# Edits to a nanobody against a CheB methylesterase domain

The target was a CheB methylesterase domain-containing protein from Alphaproteobacteria. CheB enzymes remove methyl groups from bacterial chemoreceptors.

Target sequence: SPPIRPQVVAIGGSTGAPPALMSLFADLKGELEQAVLLTQHMPPTFTAMLAEQLERTGERPAAEARDGEPILPGRIYVAPGGWHMTVGRSGKVPVIRLNQEAPEHFCRPSVDPMLRSAAAVYGPGVLAVILTGMGADGAEGCRAVAEAGGRFVVQDEATSVVWGMPGAAARTGLAEAVLPLPQIAPWVRRACA

The site combined two helical stretches with several loops. Target residues Pro18, Pro19 and Met22 lay on one helical stretch, and Phe46, Met49, Leu50, Glu52, Gln53 and Arg56 on the other. The loops supplied Thr15, Gly16, Met42, Pro43, Pro103, Phe106, Cys107 and Arg108, among others. Much of this surface was hydrophobic, with charge near Glu52 and Arg56.

The binder was a nanobody of 122 residues, numbered sequentially along the chain rather than by an antibody scheme.

Starting binder sequence: QVQLVESGGGLVQAGGSLRLSCAASGSTSNIYFTGWYRQAPGKQRELVAVIFEYGFTLYADSVEGRSTISSDNAKNTVYLQLSSLKPEDTAVYYCNANKENYSVDPGDYDYWGQGTQVTVSS

This is the structural model for those sequences.
């Protein structure tokens, strides 16, 4: 069936992803209505600084997520270093949930809990993007997204610093596209329009 | 094992500039990021700036626009250029390097220098 318009964009990255995020959000700059959930493998404090830089570059509100806050259009929610960021509900409203459960893929935040929970709450309304990074975090989450009727794309090998995480997601066979970094913003814009 | 030696601190008048250096030696081939922290008297240590092995940088709000972190990989040295210095920048500045940031294991590979004093006179 034809894909539905995404309600949320969920992005995961690790090694080399911060500059990719800057490029992506510079290209999108104010044109994306959807909320963005971001898990970047980074320690505490670093994630707050990343959020500030994303806010300037993307010209849209960005901050470390707070537990229980509603997920609102037009904002970037950055998983705080040291915490998993997931999607839950308060009544019928999607909200941020933070927890310090065991690391996944030796990481906290990990992309997989974010994607699994986004798929559970938003169903086919999830568009996921996996950027450069070492390891395989995000692949099982992307499978959950696809199984719920959502979509995902991954950064290609040529533009990745490390084609681990996007490669693992690509190897599920479920990615809608494997894209060079400069093609990701236009693709996301079209999918979200 | 990584050894970090900071240099370049000193006394400077407000409005002045300094360049701090952090020279790394030992097993330096897999350093993932190098950061500068500072600790003023009676305050907690705070992150100032960080540079990742792939060149991306992050800065604390307190020094944004007044600092530049950079690396010379051939010399295994990371620099912090501070300008428009204020008395509030007075602190001991510490270099920190980390070989791995994908783990939350308590044995994370953090390495610290001894610190270099920066004093900004009014």
């Amino acid at each position: 069936s034809p894909p539905i318009r995404p309600q949320v964009v969920a992005i995961g990255g690790s090694t080399g992803a911060p500059p990719a995020l800057m490029s992506l959000f510079a290209d999108l700059k104010g044109e994306l209505e959807q909320a963005v959930l971001l898990t970047q493998h980074m320690p505490p404090t670093f994630t707050a600084m990343l959020a500030e830089q994303l806010e300037r570059t993307g010209e849209r509100p960005a901050a470390e997520a707070r537990d229980g806050e509603p997920i609102l259009p037009g904002r970037i929610y950055v998983a705080p270093g040291g915490w998993h960021m997931t999607v839950g509900r308060s009544g019928k409203v999607p909200v941020i949930r933070l927890n310090q459960e065991a690391p996944e893929h030796f990481c906290r935040p990990s992309v997989d809990p974010m994607l699994r929970s986004a798929a559970a709450v938003y169903g086919p309304g999830v568009l996921a993007v996996i950027l450069t990074g070492m390891g395989a975090d995000g692949a099982e989450g992307c499978r959950a997204v696809a199984e719920a009727g959502g979509r995902f794309v991954v950064q290609d090998e040529a533009t990745s610093v490390v084609w681990g995480m996007p490669g693992a997601a690509a190897r599920t066979g479920l990615a809608e596209a494997v894209l060079p970094l400069p093609q990701i913003a236009p693709w996301v814009r079209r999918a979200c329009a | 094992q990584v050894q970090l030696v900071e240099s370049g601190g000193g006394l400077v008048q407000a409005g002045g500039s300094l360049r701090l250096s952090c020279a790394a030696s030992g097993s330096t081939s897999n350093i993932y990021f190098t950061g500068w922290y500072r600790q003023a008297p009676g305050k907690q240590r705070e992150l100032v700036a960080v540079i990742f092995e792939y060149g991306f940088t992050l800065y604390a709000d307190s020094v944004e626009g007044r600092s530049t972190i950079s690396s010379d990989n051939a010399k295994n040295t990371v620099y912090l250029q501070l300008s428009s210095l204020k008395p509030e920048d007075t602190a001991v500045y510490y270099c920190n390097a980390n070989k791995e940031n994908y783990s939350v294991d308590p044995g994370d590979y953090d390495y610290w220098g001894q610190g270099t004093q920066v004093t900004v006179s009014s």

Both the structures and the outcomes were computed, not measured, so whether any of these designs binds is unknown. Each mutant was built on the working design, the best found so far, and replaced it only by scoring above it.

## 1. p.Phe52Val, p.Glu53Asp and p.Tyr54Val

All three edits fell in CDR2. Phe52 packed against the target's Met42 and Phe46, and Tyr54 covered Thr15, Gly16, Pro18 and Pro19. Glu53 made only slight contact with Thr15.

The mutant scored far below the working design, which stayed unchanged. None of the new side chains could be placed with confidence, so no replacement contacts can be described. A likely reason is that valine offers much less surface than either aromatic residue, though the three edits cannot be separated.

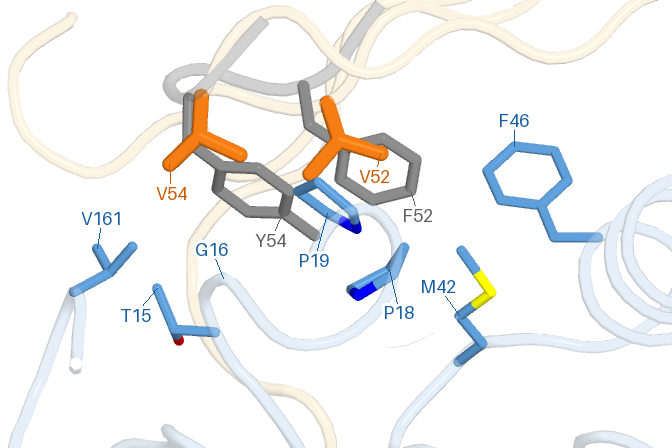
Close-up of p.Tyr54Val and p.Phe52Val, with old side chains in gray, new ones in orange and target residues including Thr15, Pro18, Pro19, Met42 and Phe46 in blue. In every panel, a dashed line is a polar contact in that particular model; the text counts only contacts that most of the models share.

## 2. p.Phe33Tyr, p.Glu53Ser and p.Ser103Gly

Phe33, in CDR1, packed on the target's Pro43 and Phe46. Glu53 in CDR2 grazed Thr15, and Ser103 in CDR3 grazed Phe106.

This mutant scored above the working design and was predicted to strengthen binding. All three edits were carried forward. Tyr33 kept its packing on Phe46 but not on Pro43, Ser53 had no steady contact, and Gly103 lightly touched Met42, Pro43 and Pro44. These modest changes do not clearly explain the gain, nor show which edit produced it.

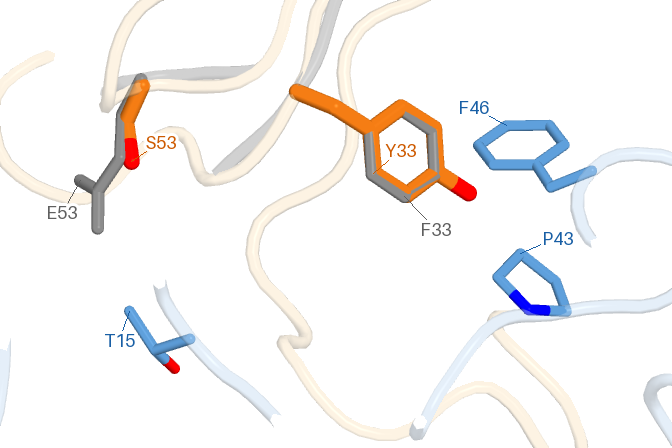
Close-up of p.Phe33Tyr and p.Glu53Ser, with target residues Thr15, Pro43 and Phe46.

## 3. p.Tyr32Asp, p.Tyr33Thr and p.Tyr54Pro

Three tyrosines were replaced together. In CDR1, Tyr32 packed on the target's Thr15 and Tyr33 on Phe46. In CDR2, Tyr54 packed on Thr15, Gly16, Pro18 and Pro19.

The mutant was expected to be a far weaker binder, and the working design was kept. The prediction gave no reliable position for Asp32, Thr33 or Pro54. The probable cause is the loss of three aromatic side chains at once, but their individual shares remain unknown.

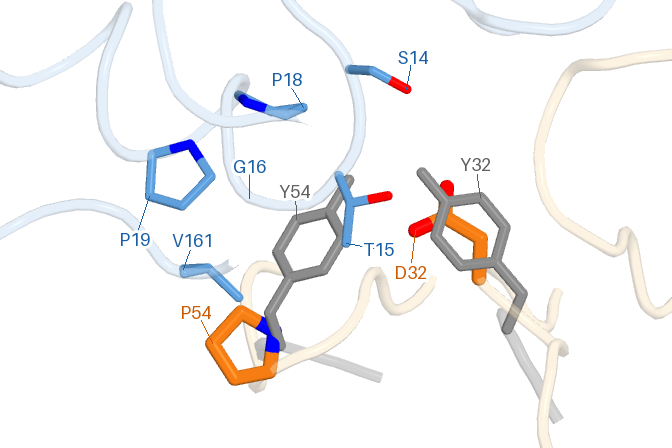
Close-up of p.Tyr54Pro and p.Tyr32Asp, with target residues including Thr15, Gly16, Pro18 and Pro19.

## 4. p.Tyr54Leu and p.Phe56His

Both edits were in CDR2. Tyr54 covered the target's Thr15, Gly16, Pro18 and Pro19. Beside it, Phe56 packed on Pro18, Pro19, Met22, Leu50 and Gln53, bridging the two helical stretches.

Binding was predicted to weaken greatly, so neither edit was retained. Neither Leu54 nor His56 settled into a trustworthy placement. Histidine is more polar than phenylalanine and probably suited the greasy surroundings of position 56 less well, while the effect of Leu54 could not be isolated.

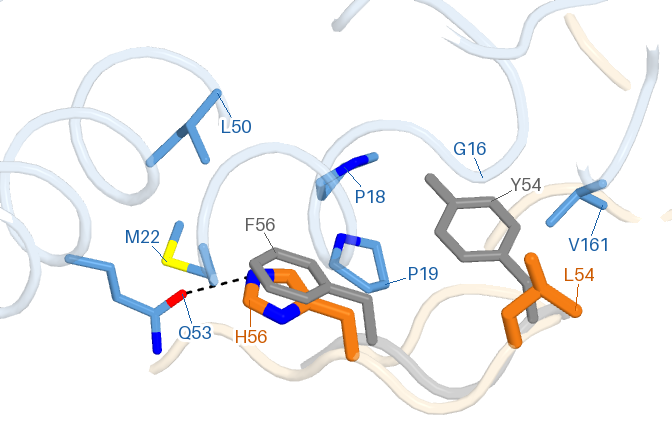
Close-up of p.Phe56His and p.Tyr54Leu, with target residues including Pro18, Pro19, Met22, Leu50 and Gln53.

## 5. p.Leu58Ser, p.Tyr102Phe and p.Gly103Ser

Leu58, in CDR2, packed on the target's Met42, Phe46, Met49 and Leu50. In CDR3, Tyr102 packed on Phe106 and Cys107, while Gly103 lightly touched Met42, Pro43 and Pro44.

The mutant scored far below the working design, which was left as it was. Contacts for the three new residues could not be read with confidence. Serine is smaller and more polar than leucine, which plausibly cost hydrophobic packing at position 58, but the two CDR3 edits may also have contributed.

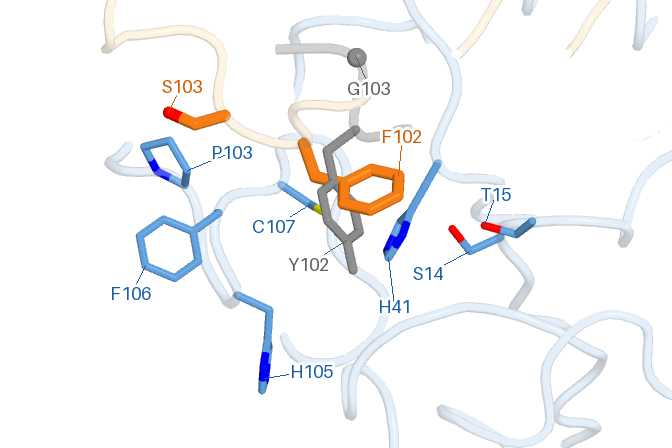
Close-up of p.Tyr102Phe and p.Gly103Ser, with target residues including Pro103, Phe106 and Cys107.

## 6. p.Tyr32Leu, p.Phe56Leu and p.Asn101Leu

Leucine was introduced at three positions. Tyr32 in CDR1 packed on the target's Thr15, Phe56 in CDR2 on Pro18, Pro19, Met22, Leu50 and Gln53, and Asn101 in CDR3 made slight contact with His41.

A far weaker binder was expected, and no edit was carried forward. None of the leucines had a dependable modelled position. Leucine is hydrophobic but not aromatic, so the loss of two rings may have mattered more than any change in greasiness.

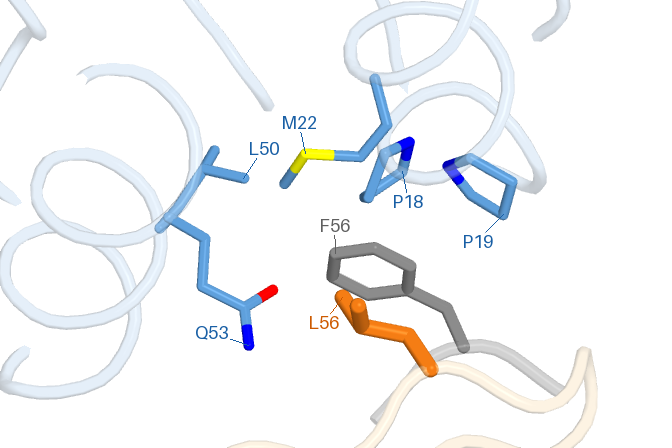
Close-up of p.Phe56Leu, with target residues Pro18, Pro19, Met22, Leu50 and Gln53.

## 7. p.Tyr32Phe and p.Phe56Ile

The first edit removed only a hydroxyl from Tyr32, which packed on the target's Thr15. The second replaced the ring of Phe56, which packed on Pro18, Pro19, Met22, Leu50 and Gln53.

Even so, the mutant was predicted to weaken binding by a large margin, and the working design stood. Neither new side chain was placed reliably. Isoleucine is hydrophobic but lacks an aromatic ring, which may explain part of the loss; the missing hydroxyl at position 32 could be another part.

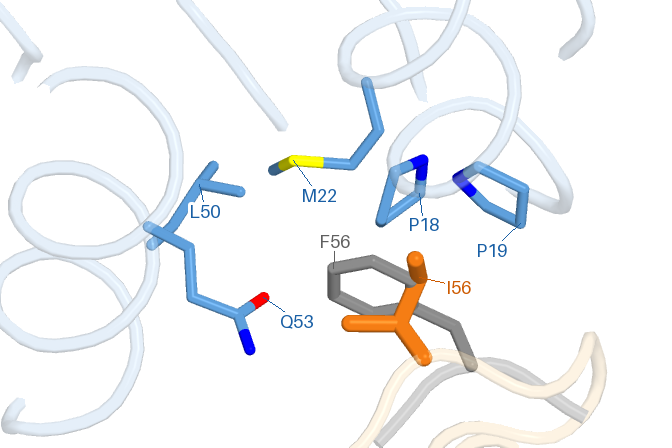
Close-up of p.Phe56Ile, with target residues Pro18, Pro19, Met22, Leu50 and Gln53.

## 8. p.Val50Asp and p.Val104Met

Val50, in CDR2, packed on the target's Phe46. Val104, in CDR3, packed on the target's Pro103 and Arg108.

The mutant scored below the working design, and both edits were dropped. Asp50 still sat against Phe46, while Met104 kept Pro103, gained Phe106 and Cys107, and lost Arg108. Elsewhere, Phe56 no longer packed on Gln53. A negative charge against an aromatic, hydrophobic residue is a plausible reason for the decline, though Met104 cannot be excluded.

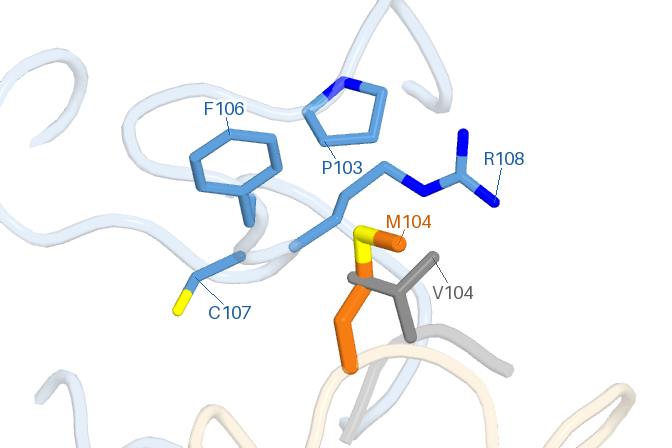
Close-up of p.Val104Met, with target residues Pro103, Phe106, Cys107 and Arg108.

## 9. p.Phe52His and p.Tyr102Arg

Phe52 in CDR2 packed on the target's Met42 and Phe46, and Tyr102 in CDR3 on Phe106 and Cys107.

This mutant was expected to be a far weaker binder, so the working design remained in place. His52 lost both hydrophobic partners and only grazed Thr15, while Arg102 kept Phe106 alone. Tyr54 also gave up Gly16, Pro18 and Pro19. New contacts from Tyr33 to Met42, Tyr54 to Val161 and Leu58 to Gln53 did not make up for this. More polar side chains at both edited positions probably fitted the hydrophobic surface poorly.

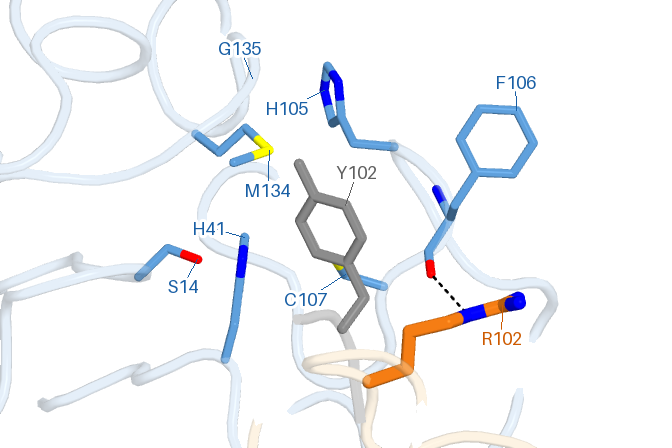
Close-up of p.Tyr102Arg, with target residues including His41, Phe106, Cys107 and Met134.

## 10. p.Leu58Ser and p.Val104Lys

Leu58 packed on the target's Met42, Phe46, Met49 and Leu50. Val104 packed on the target's Pro103 and Arg108.

The score again fell far below that of the working design, and neither edit was kept. No confident contacts could be assigned to Ser58 or Lys104. Both edits exchanged a hydrophobic side chain for a polar or charged one, a likely handicap here, but their effects were not separated.

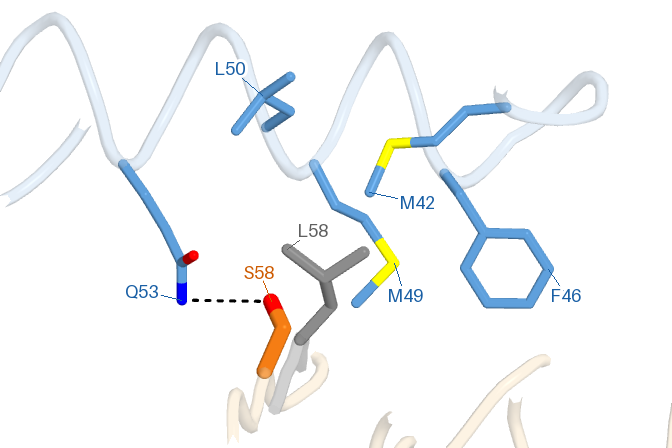
Close-up of p.Leu58Ser, with target residues Met42, Phe46, Met49, Leu50 and Gln53.

## 11. p.Tyr54Thr and p.Tyr102Thr

Two tyrosines became threonine. Tyr54 packed on the target's Thr15, Gly16, Pro18 and Pro19, and Tyr102 on Phe106 and Cys107.

The mutant was predicted to weaken binding, and the working design was retained. Thr54 made only slight contact with Gly16 and Pro19. Thr102 formed a hydrogen bond between its backbone and that of the target's Arg108, and Leu58 gained packing on Gln53. The smaller side chains probably covered too little surface, most visibly at position 54.

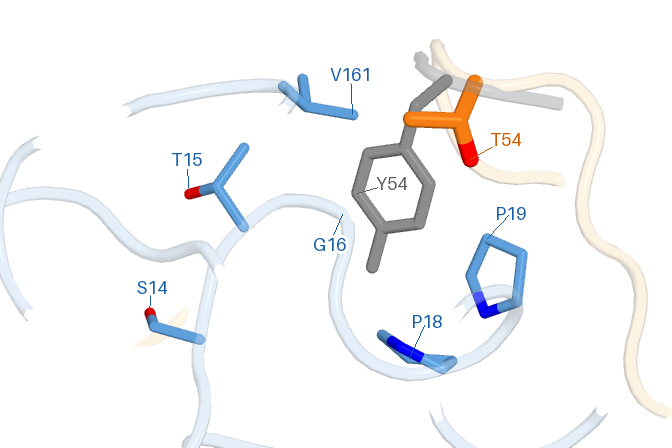
Close-up of p.Tyr54Thr, with target residues including Thr15, Gly16, Pro18 and Pro19.

## 12. p.Glu100Asn and p.Asn101Tyr

Both edits lay in CDR3. Glu100 had no steady contact with the target, and Asn101 only brushed His41.

The mutant scored above the working design and replaced it, with both edits carried forward. Asn100 still had no steady contact, but Tyr101 packed on the target's Met134. Phe56 lost its packing on Gln53. The new aromatic contact with a hydrophobic methionine is a reasonable explanation for the gain, although the removal of Glu100's negative charge could also have helped.

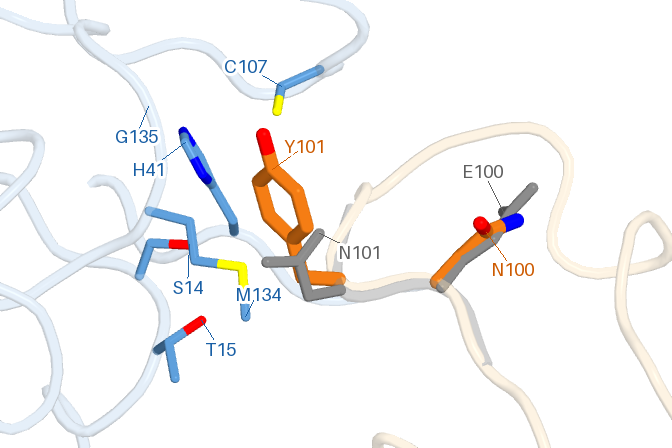
Close-up of p.Asn101Tyr and p.Glu100Asn, with target residues including His41, Cys107 and Met134.

## 13. p.Phe52Arg, p.Tyr54Met and p.Tyr59Val

These CDR2 edits replaced three aromatic residues. Phe52 packed on the target's Met42 and Phe46, Tyr54 on Thr15, Gly16, Pro18 and Pro19, and Tyr59 lightly touched Met49.

Binding was predicted to be far weaker, and the working design was unchanged. The new side chains had no well-defined modelled contacts. Arginine's charge was probably a poor match for Met42 and Phe46, but the other two edits may share the responsibility.

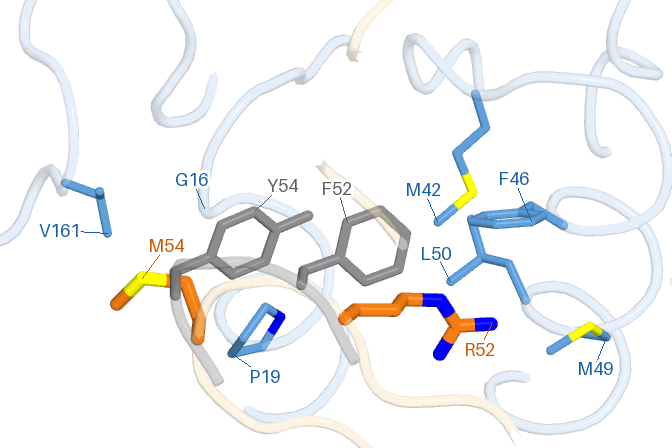
Close-up of p.Tyr54Met and p.Phe52Arg, with target residues including Gly16, Pro19, Met42 and Phe46.

## 14. p.Thr57Gln, p.Leu58His and p.Gly103Trp

Thr57 made a hydrogen bond from its backbone to the target's Gln53. Leu58 packed on Met42, Phe46, Met49 and Leu50, while Gly103 made slight contacts with several loop residues, including Pro43 and Pro44.

The mutant scored far below the working design, and its edits were discarded. Gln57 only grazed Gln53, without the backbone hydrogen bond, His58 packed on Met49 alone, and Trp103 barely met Phe106. Tyr32 lost its contacts with Thr15, and Phe56 exchanged Leu50 for Gln53. The more polar His58 probably suited the hydrophobic patch less well than leucine, though the losses were too widespread to assign to one edit.

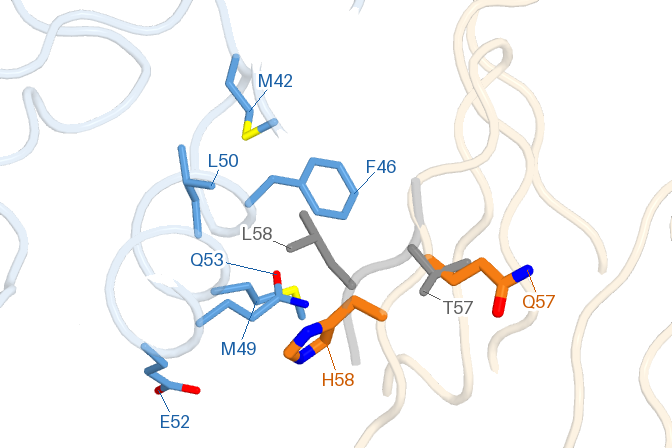
Close-up of p.Leu58His and p.Thr57Gln, with target residues including Met42, Phe46, Met49, Leu50 and Gln53.

## 15. p.Asn30Asp, p.Tyr102Ser and p.Asp108Glu

Asn30 in CDR1 and the binder's Asp108 in CDR3 had no steady contact with the target. Tyr102 packed on the target's Phe106 and Cys107.

The score was essentially level with that of the working design, which was kept. Ser102 packed on Cys107, and its side chain formed a hydrogen bond to the backbone of Phe106. Asp30 and Glu108 remained without steady contact, and Leu58 lost Leu50. The new hydrogen bond may have offset the lost aromatic packing.

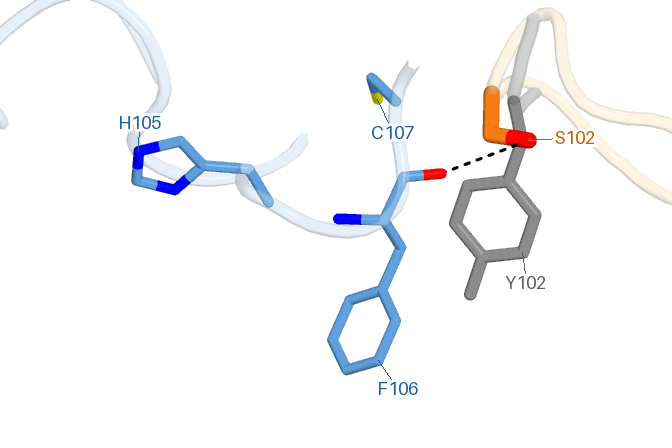
Close-up of p.Tyr102Ser, with target residues His105, Phe106 and Cys107.

## The best design

The best design overall was the mutant carrying p.Phe33Tyr, p.Glu53Ser, p.Glu100Asn, p.Asn101Tyr and p.Ser103Gly relative to the start. It scored far above the starting design, and its interface was modelled with confidence.

Final binder sequence: QVQLVESGGGLVQAGGSLRLSCAASGSTSNIYYTGWYRQAPGKQRELVAVIFSYGFTLYADSVEGRSTISSDNAKNTVYLQLSSLKPEDTAVYYCNANKNYYGVDPGDYDYWGQGTQVTVSS

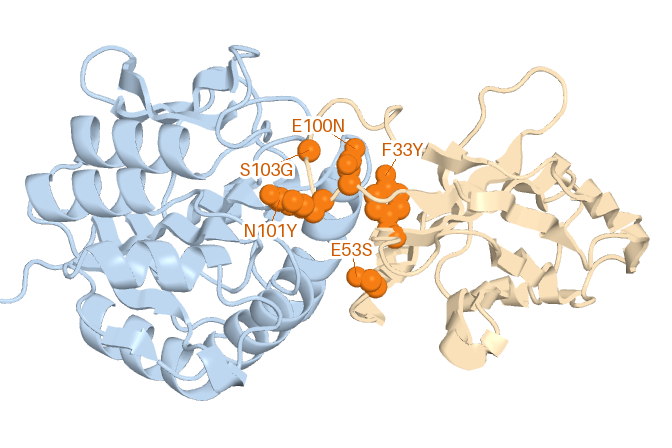
The whole final complex, with the target in pale blue, the binder in pale orange and the side chains that differ from the start shown as orange spheres.

## What this target wants from a binder

The predictions favored a hydrophobic, largely aromatic CDR2. Phe52 served Met42 and Phe46, Tyr54 served Thr15, Gly16 and the Pro18–Pro19 pair, and Phe56 reached between the helical stretches. Every replacement tried at these positions came in a lower-scoring mutant, including hydrophobic ones such as valine at 52, leucine or methionine at 54, and leucine or isoleucine at 56. Leu58 also appeared valuable: serine and histidine there both accompanied large losses. Since edits were always combined, these are consistent associations, not isolated effects.

In CDR1, tyrosine was the favored choice at positions 32 and 33, with the evidence at 32 clouded by companion edits. In CDR3, Tyr101 was a promising way to reach Met134, while Gly103 belonged to a successful combination. Position 102 was more forgiving: serine there was part of a mutant that held level, whereas phenylalanine, arginine and threonine appeared in weaker-scoring ones. Val104 was best left alone on present evidence.

The predictions advised against placing charge or strong polarity opposite Phe46 and its hydrophobic neighbors, and against shrinking the CDR2 aromatics. The backbone hydrogen bond from Thr57 to Gln53 and the salt bridge from the binder's Glu64 to the target's Arg56 also seem worth preserving, although the salt bridge was never tested by an edit. The binder's Asp61, close to the like-charged Glu52, was also untested and remains an open question.